Biochemist: The target is a bacterial HTH arsR-type domain-containing protein: MNSIFKALADPTRRKVLELLRERPMTAGELADRFPVSRPTMSAHFAVLKEADLIDSLKIGTTITYQLKLTVLEDALLGFARLFSPTAEEPATPRTDPTPPQEGTTK

The starting binder is a nanobody: QVQLVESGGGLVQPGGSLRLSCVASGFDDEGVFFDAVGWFRQAPGKEREGLSRIILYSDGTTSYSDSVKGRFTISRDNAKNTVYLQMNSLKPEDTAVYYCARLTFILSSLEFSIYWGQGTQVTVSS

Where do they meet?

Structural biologist: Mainly on target helices, where L69, L72, L76, L77 and F79 offer hydrophobic surface beside charged R14, E18, R21 and E73. Numbering is sequential along each chain. Every structure and outcome here is computed, not measured.

Biochemist: The first step is F33E. Binder F33, in CDR1, rests against target E18, R21, L72 and L76, with a backbone hydrogen bond to R21. Help, hindrance or neither?

Structural biologist: A large predicted hindrance, with no reliable placement of the binder. A charge probably suits those leucines poorly.

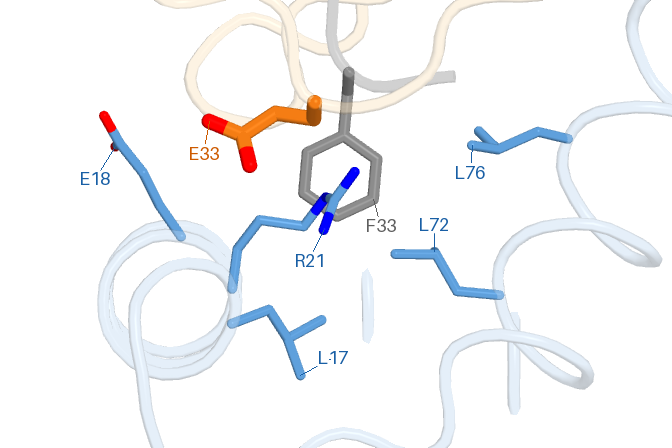
F33E, old side chain gray and new orange, with target L17, E18, R21, L72 and L76 in blue. Dashes in these pictures mark polar contacts in a single prediction; some don't hold up in repeat predictions, and the text doesn't count them.

Biochemist: What's the outcome of D29T, A36V and Y57N together? Only binder Y57 has steady contacts beforehand, with target R21, L69 and E73.

Structural biologist: No meaningful predicted shift. N57 hydrogen-bonds to target R21, V36 grazes L77, and T29 stays unengaged. Binder L103 loses target A80, so gains may offset losses.

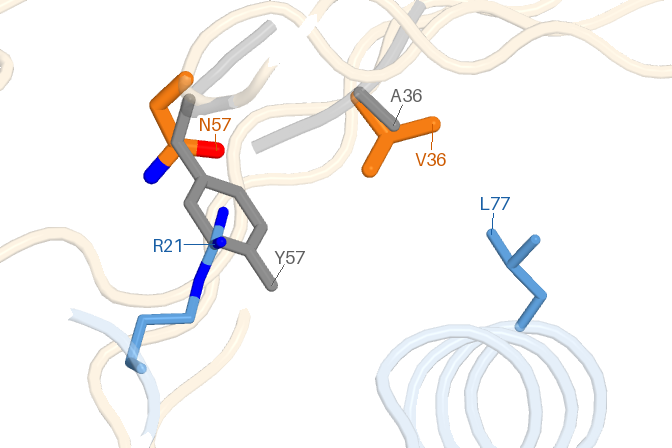
Y57N and A36V with target R21 and L77, the old binder overlaid on the new pose.

Biochemist: How should Y57I, replacing that same ring, compare with the start?

Structural biologist: Likely comparable. Isoleucine keeps only target R21, suggesting the ring's other contacts add little.

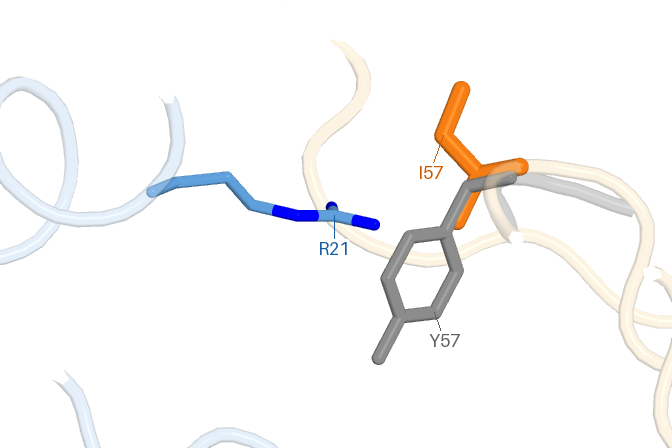
Y57I with target R21, the old binder overlaid on the new pose.

Biochemist: Your verdict on I55P? Binder I55, in CDR2, touches target E73 and L77.

Structural biologist: Neither help nor hindrance is predicted. Proline loses both contacts, so they seem dispensable here. We keep the starting design.

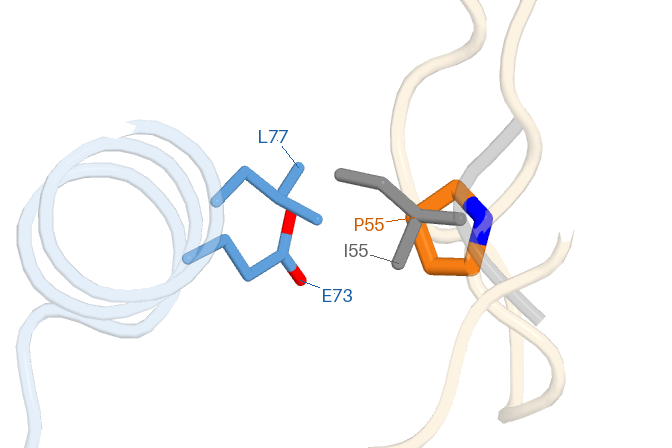
I55P with target E73 and L77.

Biochemist: What comes of F34L, I55L and I114Y? Binder F34 touches target L76 and L77, I55 touches E73 and L77, and I114 in CDR3 has no steady partner.

Structural biologist: A predicted improvement, making this the best design so far. L34 adds target E73, L55 keeps its partners, and Y114 reaches target F83, while binder Y57 loses target L69. The added packing may help, but no single replacement can take credit.

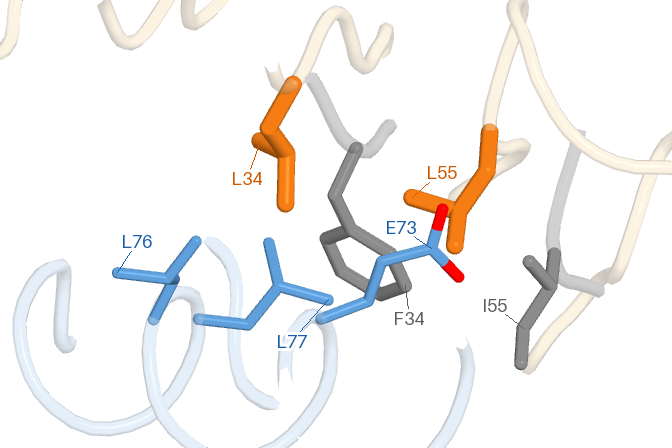
F34L and I55L with target E73, L76 and L77.

Biochemist: Building on that, what do you expect from S58L? Binder S58 only brushes target R21, L69 and E73.

Structural biologist: Likely comparable. Leucine finds no steady partner. The shifted pose lets binder Y57 hydrogen-bond to target E73 and binder W116 touch target P97, without evident benefit.

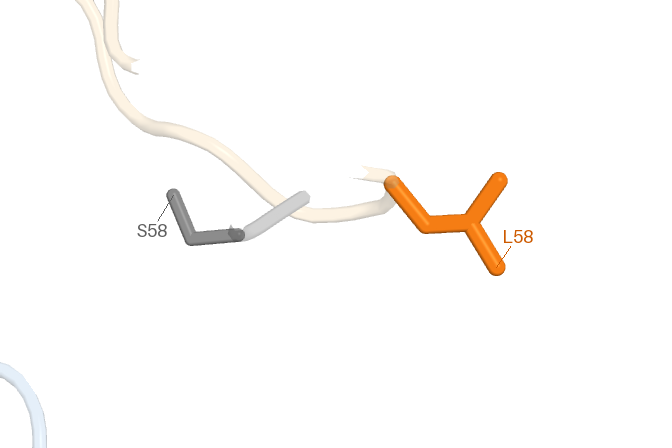
S58L, the old binder overlaid on the new pose, with no target residue near enough to draw.

Biochemist: Do F33R, G38Y and S108V help or hinder? Binder F33 now also touches target L69, G38 grazes F83, and S108 makes backbone hydrogen bonds to R14 and E18.

Structural biologist: They hinder greatly in the prediction, leaving no trustworthy pose. Arginine among the target's leucines is one suspect, though the replacements aren't separated.

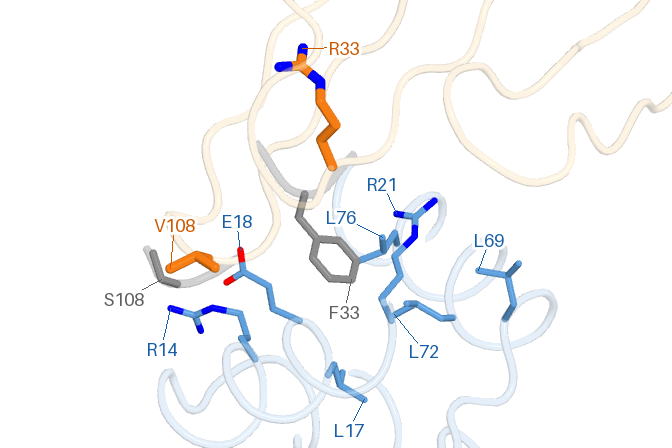
F33R and S108V with target R14, E18, R21, L69, L72 and L76.

Biochemist: What's the outcome of F105Y? Binder F105, in CDR3, lies against target L76.

Structural biologist: A reduction in predicted binding. Tyrosine still touches L76, so contacts don't explain it. Its hydroxyl may be costly to bury.

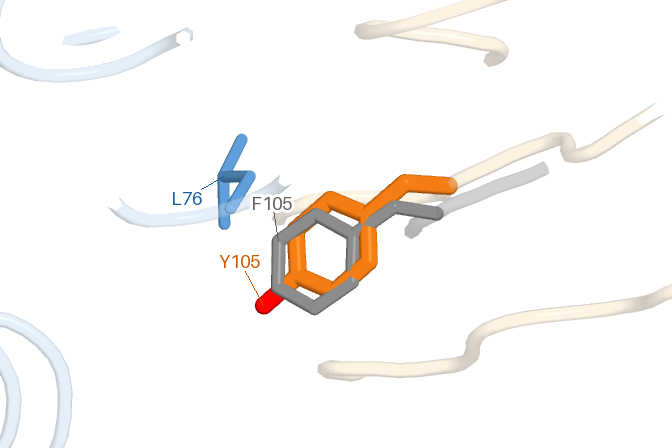
F105Y with target L76.

Biochemist: How should G38Y, F105Y and L107P fare together? Binder G38 skims target F83 and F105 meets L76. Binder L107 contacts target R14, L17 and E18, with a backbone hydrogen bond to R14.

Structural biologist: Likely much impaired, with no dependable pose predicted. Proline could distort CDR3, or Y38 could crowd its neighbours, adding to the cost of F105Y.

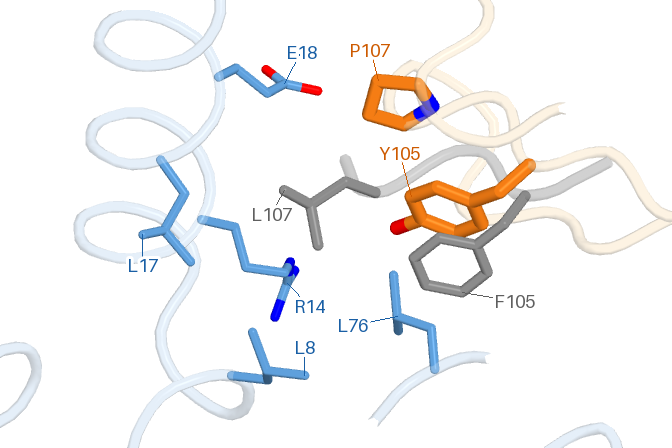
L107P and F105Y overlaid on the earlier pose, with target R14, L17, E18 and L76.

Biochemist: And your verdict on replacing that leucine alone, with L107Q?

Structural biologist: A predicted hindrance. Glutamine adds hydrogen bonds to target R14 and E18 but loses packing against L17 and E18. Binder F33 also trades target R21 and L69 for R14 and L17. The polar bonds apparently cannot replace leucine's fit.

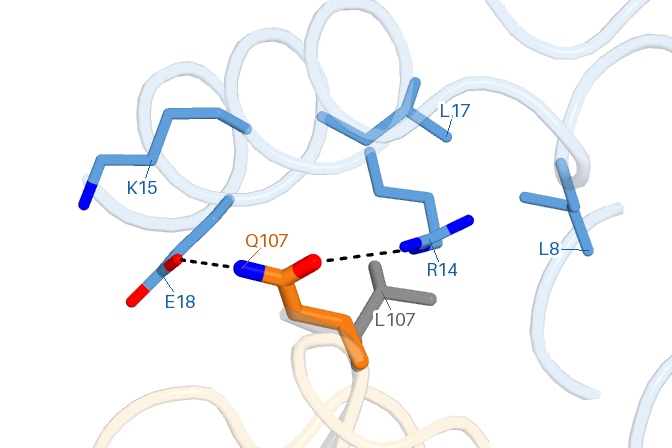
L107Q with target R14, L17 and E18.

Biochemist: What does R53Y do? Binder R53, in CDR2, lies against target L77 and F83 and hydrogen-bonds to F83's backbone.

Structural biologist: No meaningful shift is predicted. Tyrosine keeps both packing partners without the bond, and binder A36 gains target F83. The charge appears unnecessary.

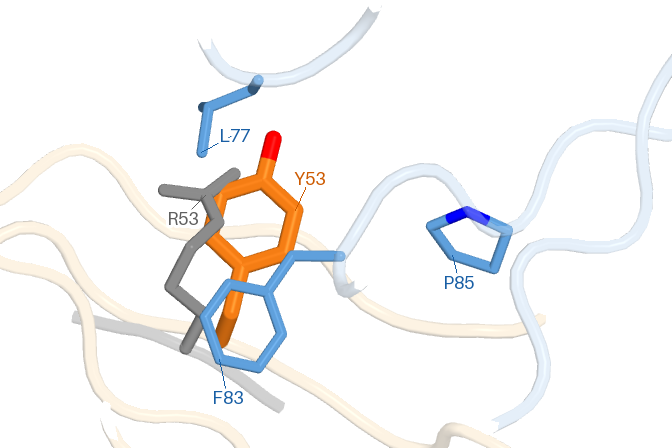
R53Y with target L77, F83 and P85.

Biochemist: What's expected of L110V? Binder L110, in CDR3, leans on target R14.

Structural biologist: Likely comparable to the best design so far. Valine keeps that contact, so a shorter side chain seems sufficient.

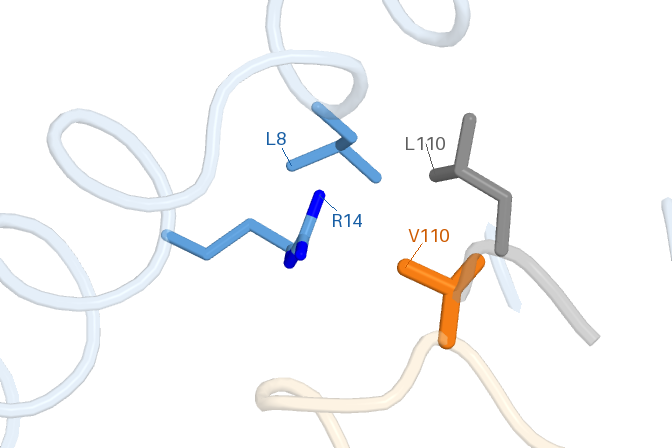
L110V with target L8 and R14.

Biochemist: Back to the binder's arginine against target L77 and F83: is R53I a help, a hindrance or neither?

Structural biologist: A severe predicted hindrance, with no convincing pose. Since tyrosine is tolerated, isoleucine's shorter reach or branching near the backbone is a likelier cause than lost charge.

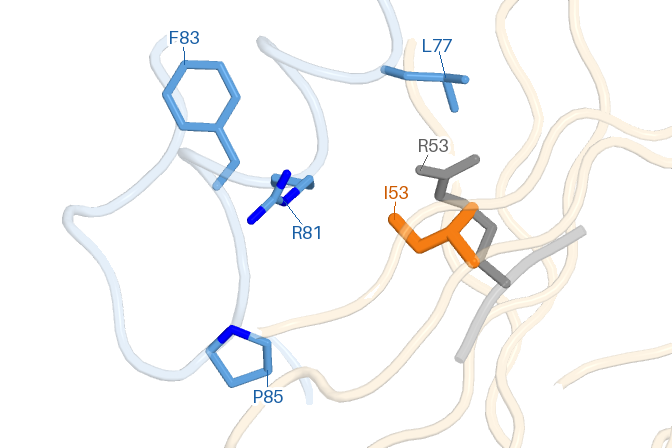
R53I with target L77, R81, F83 and P85.

Biochemist: What's the outcome of Y57N alone? Binder Y57 now only grazes target R21.

Structural biologist: A predicted improvement, and we carry it forward. N57 makes a backbone hydrogen bond to R21, perhaps because a smaller residue lets the loop settle. Its earlier neutral showing involved a different parent and two other replacements, so context may matter.

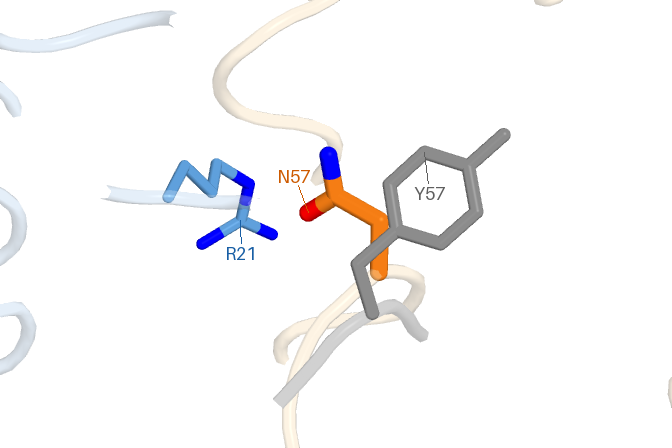
Y57N with target R21.

Biochemist: From there, how should F33I, G38V and S58H compare? Binder F33 contacts target E18, R21, L69, L72 and L76. Binder G38 skims target F83, and S58 skims R21, L69 and E73.

Structural biologist: Predicted binding is far poorer. V38 meets target F83 and H58 meets L69, but I33 loses E18 and L76, and binder Y114 loses target A80. The missing ring may matter most, though this step doesn't isolate it.

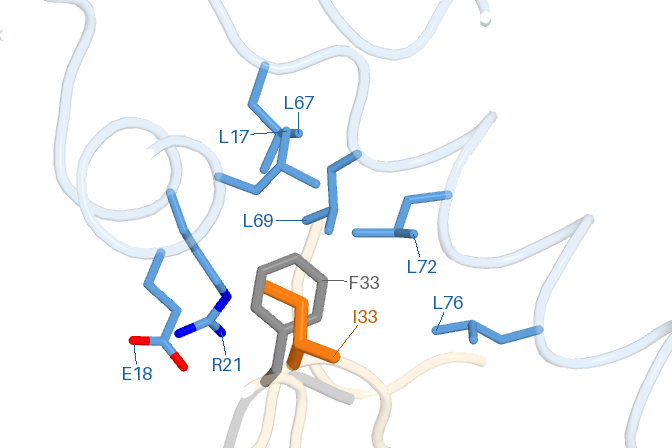
F33I with target E18, R21, L69, L72 and L76.

Biochemist: Your verdict on F33K, replacing that same ring?

Structural biologist: A major predicted hindrance, with no reliable placement. Either charge fares badly here, suggesting a need for hydrophobic bulk.

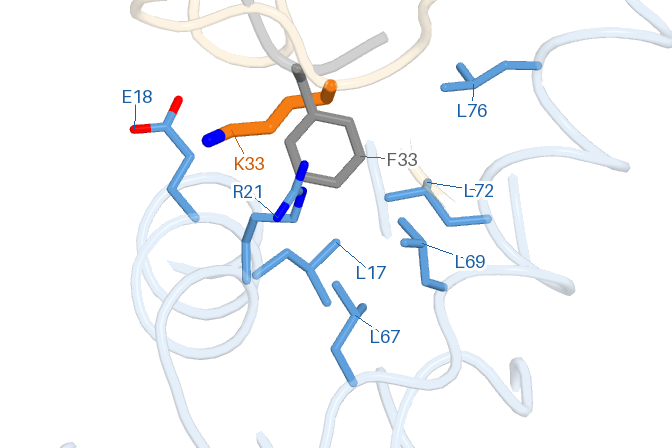
F33K with target E18, R21, L69, L72 and L76.

Biochemist: What comes of T61R? Binder T61, in CDR2, has no steady target contact.

Structural biologist: An improvement in predicted binding, which we keep. Arginine forms salt bridges with target E73 and D74. Its length and positive charge plausibly engage an acidic pair beyond threonine's reach.

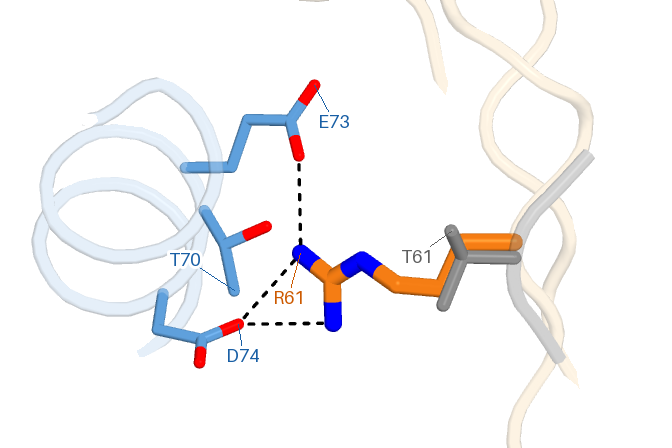
T61R with target T70, E73 and D74.

Biochemist: Which design ranks highest overall?

Structural biologist: The one carrying F34L, I55L, Y57N, T61R and I114Y. It is predicted to be far better than the start, with a confidently modelled interface: QVQLVESGGGLVQPGGSLRLSCVASGFDDEGVFLDAVGWFRQAPGKEREGLSRILLNSDGRTSYSDSVKGRFTISRDNAKNTVYLQMNSLKPEDTAVYYCARLTFILSSLEFSYYWGQGTQVTVSS

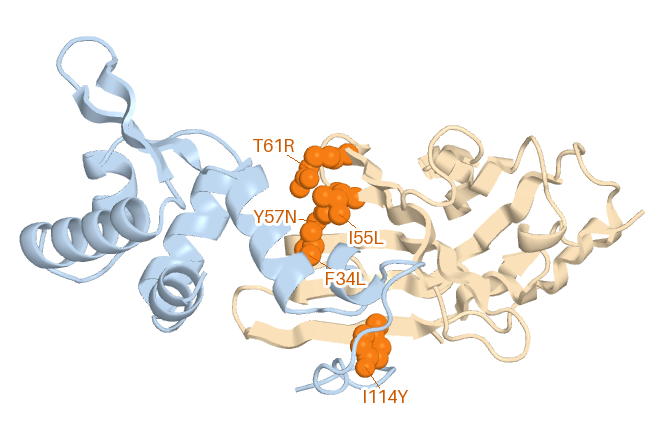
The final complex, target pale blue and binder pale orange, with side chains that differ from the start as orange spheres.

Biochemist: So what does this target want from a binder?

Structural biologist: The predictions favor a hydrophobic centre, with binder F33 against target L69, L72 and L76, and binder L34, F105 and F112 also covering L76. Binder L107 suits the surface around target R14, L17 and E18, supported by backbone hydrogen bonds from itself and S108.

Around that centre, they favor binder N57 beside target R21, binder R61 against target E73 and D74, and arginine or tyrosine at binder position 53, reaching target L77 and F83. Binder L34, L55 and Y114 are supported only as a group, while positions 55, 58 and 110 tolerate the single replacements tried.

In the binder, they disfavor charge at 33, an added hydroxyl at 105, glutamine at 107 and isoleucine at 53. Larger residues at 38 appear only in poorly ranked combinations, so their own effect remains uncertain.